# Side-chain changes in a minibinder against a Methylosinus gamma-glutamylcyclotransferase

The target was a gamma-glutamylcyclotransferase from Methylosinus, possibly a single domain of the full protein.

Target sequence: MPLYFAYGANMDVAAMAVRCPHSRPLGLGRLARYRFAILETGYATVAPDARAQVHGLLYDLAVADVPALDRYEEIGRRLYRKVVQPVLRAPVGSARALVYIGTSTREGPAAPGYVENIVASARALGLPAAYIAFLESHAPNAQQRMSRR

Starting minibinder, 66 residues: QELSEEQYLRVVKQSARRSMKELPKKKARKILKIYKKSVRENFGPYLSKEMKEKIEKFFKEAEEEL

The two are predicted to dock like this:
């Protein structure tokens, strides 16, 4: 069964259980040399960044659930592309996992409520406080404050 | 490694409570039933008896609240 690395909306275990009913969360992971970002569509991606890492949740993804996950990520509409990347596991080790990366590189404001939901999931998972603050900085009001300075 | 049982319980509770808060009661009931089934079938074999009891108690209480 493939591993899947969730860094956005699918860190919400309840929502993931509806989308992928045969899959289960395994544990925390980190995607090195990438940074969390919000695309112009308002939804998350990861972008190359040698100085950063993305925190998230690894799933044991049932093969039967892959078509449903691909549909949710809108692979057929080419909004996201599926790649395999090494993901560092807590506390030690690494594994190759599926990662969905936006096809656009243009950043923009998040959809209303979207970042807030991601942050709630990150808190429930116990992700580092500094990383949670970084995620929060992507909320639309936070982006406006940063722009006004 | 794997999520600790405590982390798993925290995640289950937080996800369920968010659904109850954000969705109409009928839809929240449907989502809780799906989530309860998924927990039992996909995660139950990896959970201690004590943790399974805590999770079942949580779902019972959540469903009664709705």
């Amino acid at each position: 069964m493939p591993l899947y690395f969730a860094y956005g909306a699918n860190m919400d275990v309840a929502a993931m259980a509806v989308r992928c009913p045969h899959s289960r969360p395994l544990g925390l992971g980190r995607l090195a040399r990438y940074r969390f970002a919000i695309l112009e569509t308002g939804y998350a991606t990861v972008a190359p960044d040698a100085r950063a890492q993305v925190h998230g949740l690894l799933y044991d993804l049932a093969v039967a659930d892959v078509p449903a996950l691909d549909r949710y990520e809108e692979i057929g509409r080419r909004l996201y592309r599926k790649v395999v990347q090494p993901v560092l596991r807590a506390p030690v080790g690494s594994a190759r996992a599926l990662v969905y990366i936006g096809t656009s590189t243009r950043e923009g404001p998040a959809a209303p409520g979207y970042v807030e939901n991601i942050v709630a999931s990150a808190r429930a998972l116990g992700l580092p406080a500094a990383y949670i603050a970084f995620l929060e900085s992507h909320a639309p009001n936070a982006q406006q404050r940063m722009s006004r300075r | 490694q794997e999520l600790s049982e405590e982390q798993y319980l925290r995640v289950v509770k937080q996800s369920a409570r968010r659904s109850m808060k954000e969705l109409p009661k009928k839809k929240a009931r449907k989502i809780l039933k799906i989530y309860k089934k998924s927990v039992r079938e996909n995660f139950g074999p990896y959970l201690s008896k004590e943790m399974k009891e805590k999770i079942e108690k949580f779902f019972k209480e959540a469903e009664e609240e709705l």

The target site comprised a largely helical stretch from Met11 to Val18, a loop around Pro21 leading into the strand from Arg24 to Leu28, and a helix from Glu116 to Leu125, together with Leu57 and Ala90. The binder faced it with an N-terminal loop and two helices.

All structures and outcomes described here came from computational prediction, and none was measured experimentally. Each variant carried a single change to the binder and was compared with the current lead, the best design up to that point.

## Isoleucine 31 to glycine

Predicted affinity fell when isoleucine 31 was changed to glycine. In the binder's second helix, Ile31 had rested against target Val18, whereas the variant could not be placed reliably. Glycine probably cost both this hydrophobic contact and some helix stability.

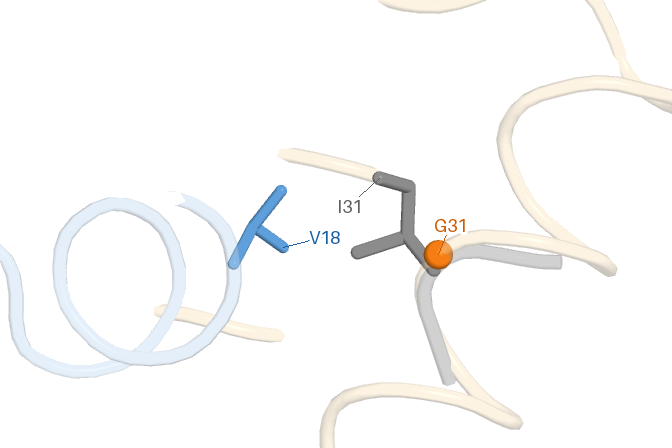
Isoleucine 31 to glycine beside target Val18, with the old side chain gray, the new one orange and the target blue. Only one of the repeated predictions is pictured each time, with dashes for its possible hydrogen bonds; the text follows the consensus of the predictions, so the two can differ.

## Glutamine 7 to arginine

Changing glutamine 7 to arginine had a large negative predicted effect. Gln7, in the first helix, had only grazed target Leu28, Ala124 and Leu125, and the variant gave no dependable binding geometry. A long, charged side chain may have been hard to accommodate beside these nonpolar residues.

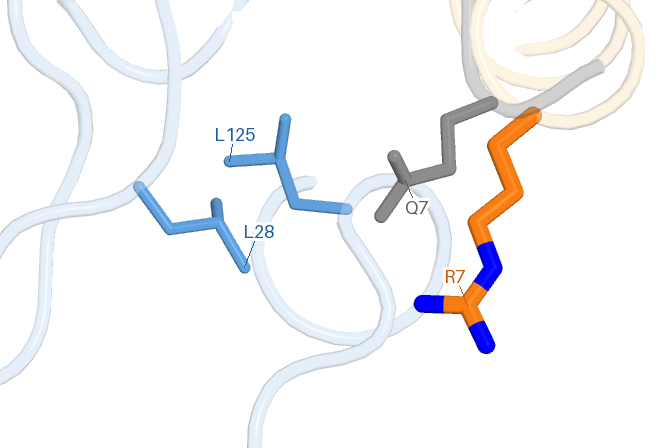
Glutamine 7 to arginine near target Leu28 and Leu125, with the variant superimposed on the earlier design's pose.

## Phenylalanine 43 to tyrosine

The calculation favored phenylalanine 43 to tyrosine, and this variant became the current lead. Phe43, in the second helix, had lain against target Arg24 and Pro25. Tyr43 kept only the Arg24 contact, while binder Ser15 gained a hydrogen bond to the backbone of target Ala14. The added hydroxyl had no evident partner at this stage, so the local contacts did not explain the gain.

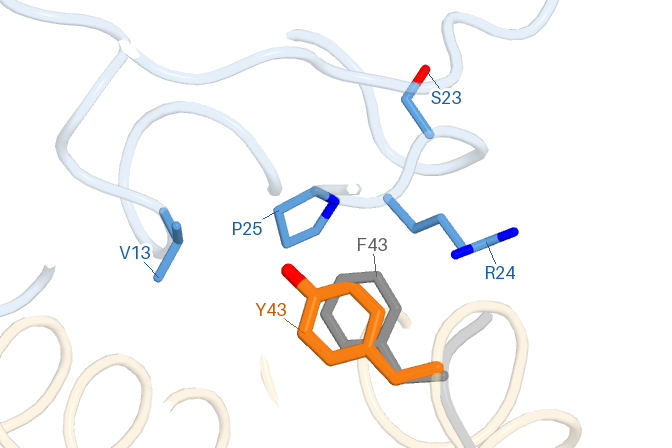
Phenylalanine 43 to tyrosine among target Val13, Ser23, Arg24 and Pro25.

## Glutamate 22 to glutamine

With glutamate 22 changed to glutamine, predicted affinity rose, and the change was carried forward. Glu22, in the first helix, had made only marginal contact with target Asn117, whereas Gln22 formed a hydrogen bond to it. The amide both supplied a hydrogen-bond donor and removed a negative charge, and either could have helped.

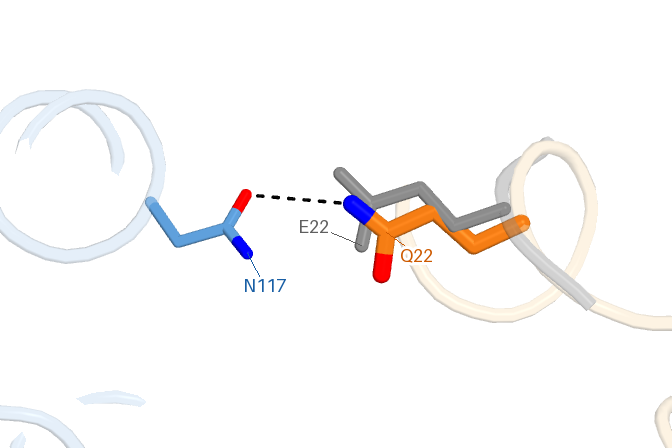
Glutamate 22 to glutamine next to target Asn117.

## Valine 11 to isoleucine

Valine 11 to isoleucine left predicted affinity essentially unchanged and was not retained. From the first helix, Val11 had contacted target Val13, Ala124 and Leu125. Ile11 kept Val13 and Leu125, while binder Leu3 lost target Leu28. This hydrophobic patch apparently tolerated the extra carbon without benefiting from it.

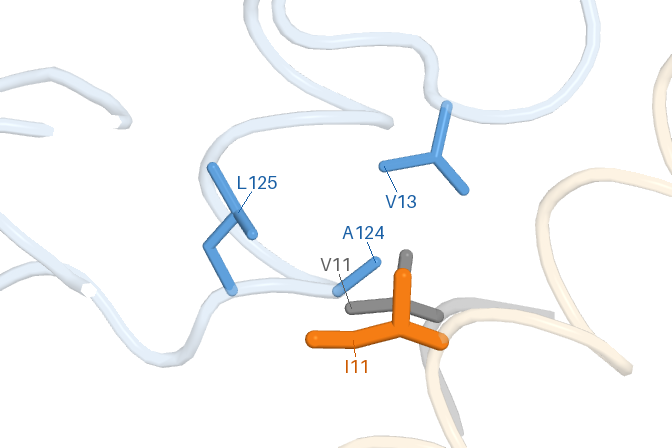
Valine 11 to isoleucine facing target Val13, Ala124 and Leu125.

## Asparagine 42 to threonine

Asparagine 42 to threonine was strongly disfavored by the calculation. Asn42, in the second helix, had hydrogen-bonded to the backbone of target Pro21 and touched His22, whereas Thr42 merely leaned against Pro21. Packing elsewhere shifted, with both gains and losses. The short, branched side chain was probably ill suited to reaching the loop backbone.

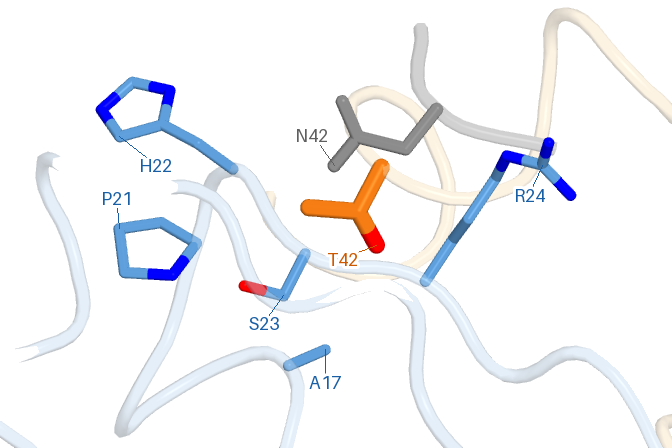
Asparagine 42 to threonine near target Ala17 and Pro21 through Arg24.

## Glutamine 1 to tryptophan

The predicted effect of changing glutamine 1 to tryptophan was negative. At the binder's N terminus, Gln1 had shared a main-chain hydrogen bond with target Ala90. Trp1 lay instead against target Leu26 and Gly27, suggesting that the large ring drew the terminus into a less useful position.

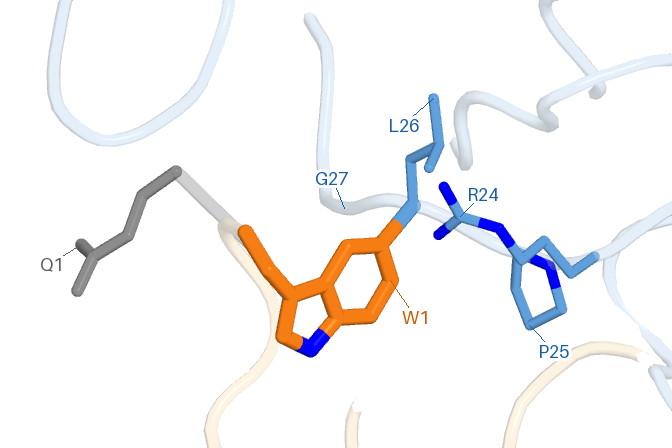
Glutamine 1 to tryptophan along target Arg24 through Gly27, with the old binder superimposed on the new pose.

## Leucine 3 to alanine

Predicted affinity fell sharply on changing leucine 3 to alanine. In the N-terminal loop, Leu3 had made a main-chain hydrogen bond with target Leu26 and nestled against Gly27, Leu28 and Leu57. The variant's placement was uncertain. Alanine can form the same backbone bond, so the loss of hydrophobic bulk was the likelier cause.

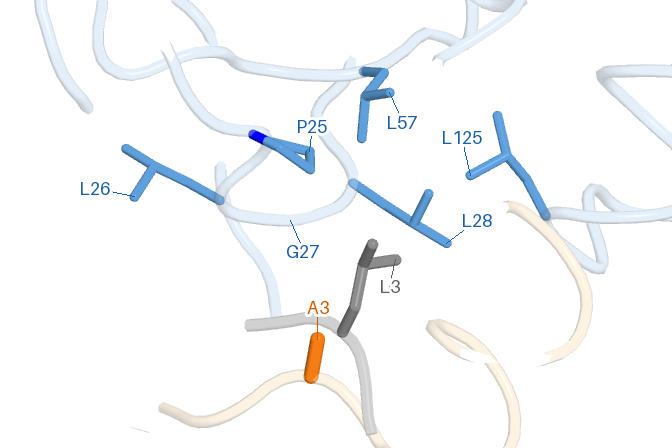
Leucine 3 to alanine near target Pro25 through Leu28, Leu57 and Leu125, with the variant overlaid on the earlier design's pose.

## Arginine 18 to phenylalanine

The calculation heavily disfavored arginine 18 to phenylalanine. Arg18, in the first helix, had formed a salt bridge with target Asp12, hydrogen-bonded to Ser121 and touched Ala120. Phe18 met target Asn117 and Ala120, but its ring could not replace the polar interactions, which probably accounted for the decline. Binder Gln22 also lost its hydrogen bond to target Asn117.

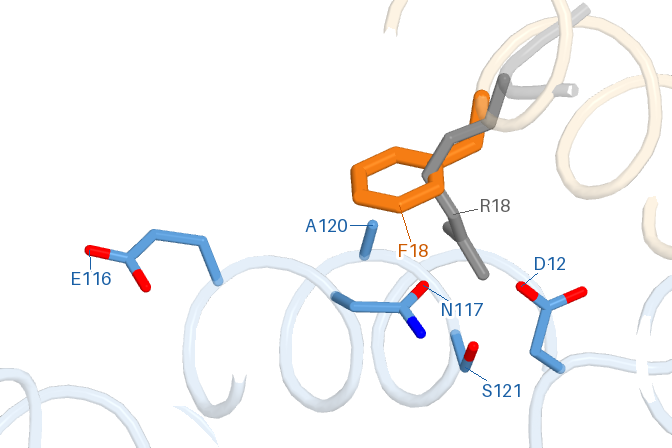
Arginine 18 to phenylalanine among target Asp12, Glu116, Asn117, Ala120 and Ser121.

## Leucine 3 to phenylalanine

Leucine 3 to phenylalanine was about neutral in the calculation, so the current lead stood. Phe3 preserved the backbone bond to target Leu26 and the contacts with Gly27, Leu28 and Leu57. The binder's loop gained packing against target Leu26, while its first helix lost some contacts. Together with the alanine result, this suggested a need for hydrophobic bulk with some freedom of shape.

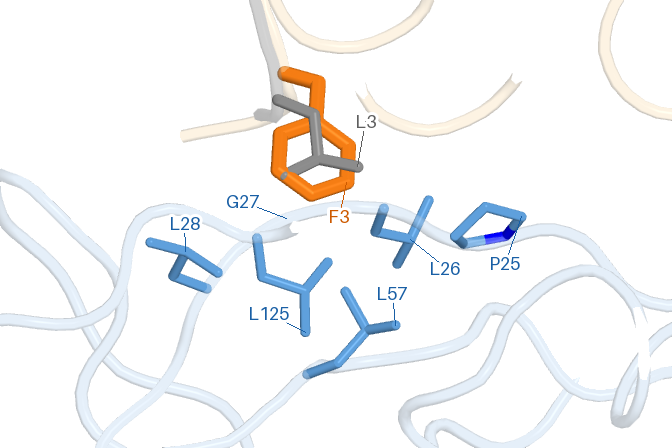
Leucine 3 to phenylalanine beside target Pro25 through Leu28, Leu57 and Leu125.

## Asparagine 42 to serine

Changing asparagine 42 to serine lowered predicted affinity. Ser42 retained the hydrogen bond to the target's Pro21 backbone and the His22 contact, perhaps explaining why the penalty was milder than for threonine. The remaining cost may have arisen elsewhere, as binder Gln14 lost target Ala120 and binder Ser15 lost a hydrogen bond to the backbone of target Val13.

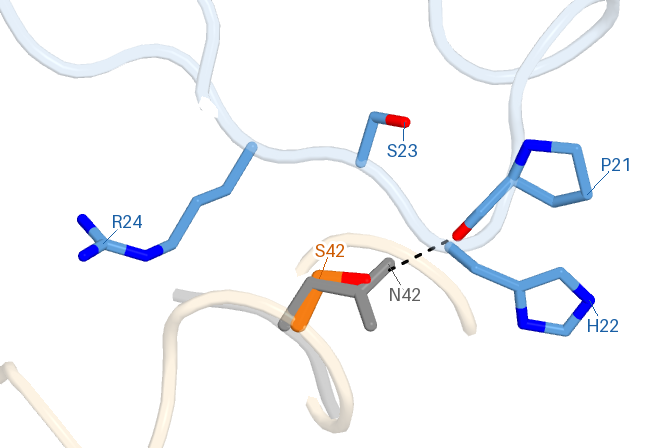
Asparagine 42 to serine alongside target Pro21 through Arg24.

## Glutamine 22 to threonine

Predicted affinity held roughly steady for glutamine 22 to threonine, and glutamine was kept. Thr22 had no persistent target contact. Binder Arg18 took over the hydrogen bond to target Asn117, giving up its polar links to Asp12 and Ser121. The earlier gain at position 22 may therefore have owed more to removing the charge than to glutamine's own bond, although the arginine could have compensated.

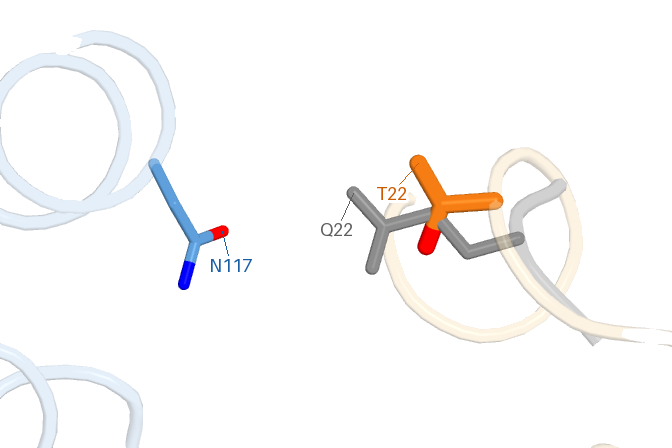
Glutamine 22 to threonine near target Asn117.

## Tyrosine 8 to leucine

Predicted affinity rose greatly when tyrosine 8 was changed to leucine, making this variant the current lead. Tyr8, in the first helix, had pressed against target Pro25, whereas Leu8 only brushed Val13 and Pro25.

Elsewhere, binder Leu3 exchanged target Gly27 and Leu28 for Pro25, binder Val11 reached target Asp12, and binder Arg18 gained a hydrogen bond to target Asn117. Binder Gln14 lost target Ala124. Since leucine itself made so little contact, removing the bulky ring may have let the binder settle more favorably.

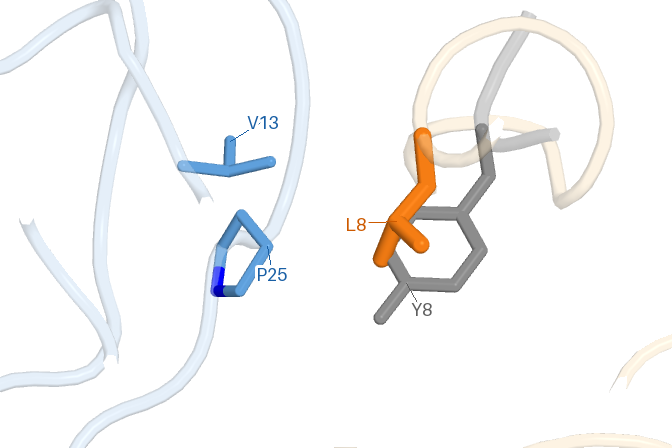
Tyrosine 8 to leucine near target Val13 and Pro25.

## Glutamine 7 to lysine

Glutamine 7 to lysine had a strongly negative predicted effect. In the current lead, Gln7 hydrogen-bonded to the backbone of target Leu125. Lys7 kept that bond and added packing against the same residue, so the contacts did not explain the result. As arginine had also fared badly, positive charge or extra length was a plausible cause.

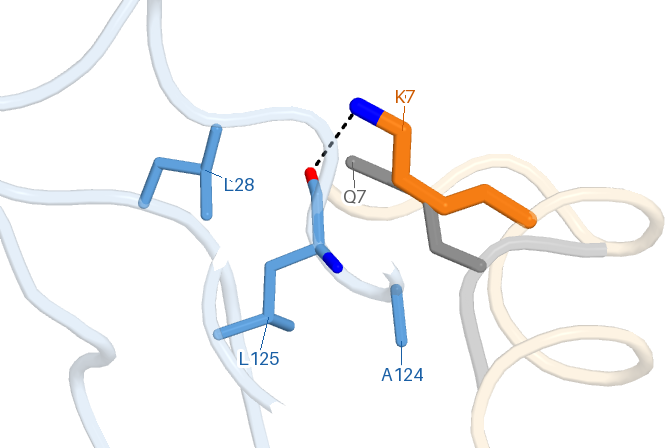
Glutamine 7 to lysine beside target Leu28, Ala124 and Leu125.

## Serine 15 to asparagine

A steep fall in predicted affinity followed the change of serine 15 to asparagine. Ser15, in the first helix, had hydrogen-bonded to target Asp12, and no trustworthy complex emerged for the variant. Asparagine can also donate hydrogen bonds, which pointed to size or geometry as the difficulty.

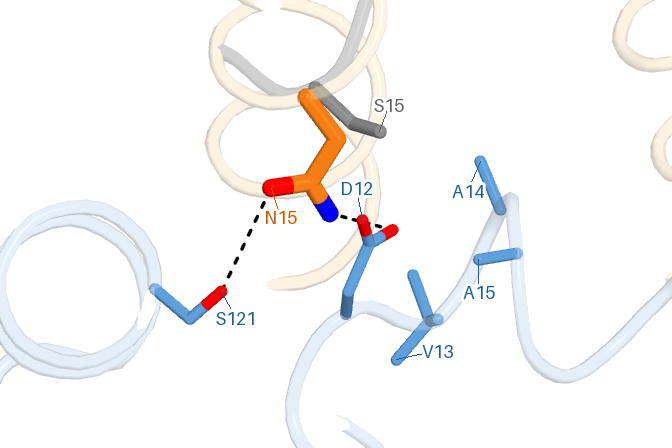
Serine 15 to asparagine facing target Asp12 through Ala15 and Ser121.

## Serine 15 to leucine

Serine 15 to leucine was severely disfavored by the calculation. Leucine lacked the hydroxyl that had engaged target Asp12, and the variant's position on the target remained unresolved. With polar and nonpolar replacements both penalized, the space here probably suited only a small side chain.

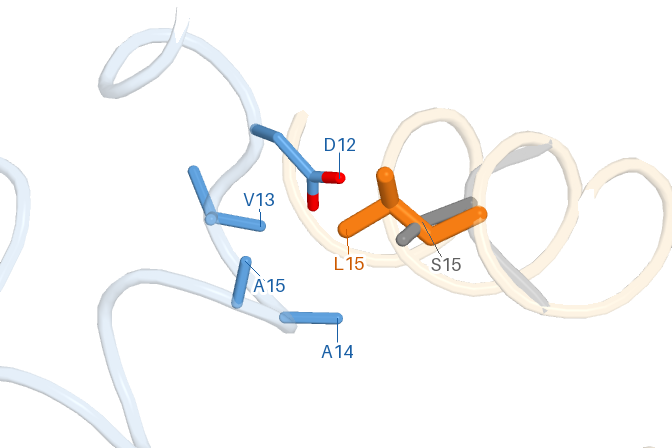
Serine 15 to leucine near target Asp12 through Ala15, with the variant overlaid on the earlier design's pose.

## The final design and the target's preferences

The best design combined tyrosine 8 to leucine, glutamate 22 to glutamine and phenylalanine 43 to tyrosine. Its predicted affinity was far above that of the start, and its interface was modelled with confidence.

Final sequence: QELSEEQLLRVVKQSARRSMKQLPKKKARKILKIYKKSVRENYGPYLSKEMKEKIEKFFKEAEEEL

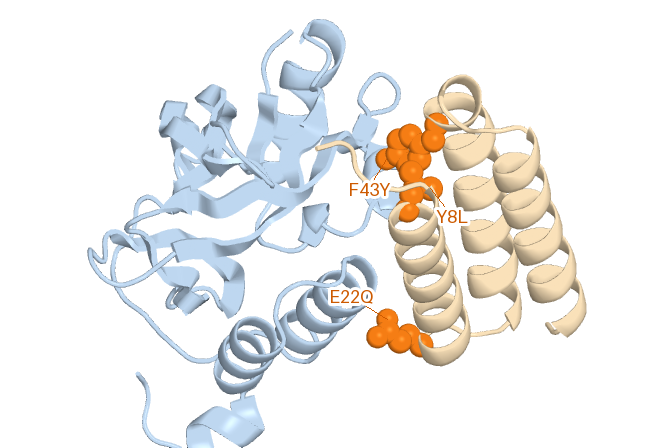
The whole final complex, with the target pale blue, the binder pale orange and side chains that differ from the start as orange spheres.

In the binder's N-terminal loop, the predictions favored leucine or phenylalanine over alanine at position 3, where the backbone paired with target Leu26. They also preferred glutamine to tryptophan at position 1.

Along the first helix, they favored glutamine at 7 by the target's Leu125 backbone, leucine over tyrosine at 8, and valine or isoleucine at 11 against target Val13 and Leu125. Small, polar Ser15 suited target Asp12. Arginine was preferred at 18, where it finally hydrogen-bonded to target Asn117, and an uncharged polar residue at 22.

In the second helix, the predictions favored Asn42 and Tyr43, both of which bonded to target backbone in the final model, the former at Ala17 and Pro21 and the latter at Val13 and Ala17. Binder Ile34, Tyr35, Ser38 and Val39 covered the target surface around Ala14 and Val18 but were not varied.

The choices to avoid, according to these predictions, were long cationic side chains at 7, larger residues at 15, phenylalanine at 18, glutamate at 22, glycine at 31, shorter side chains at 42 and loss of hydrophobic bulk at 3.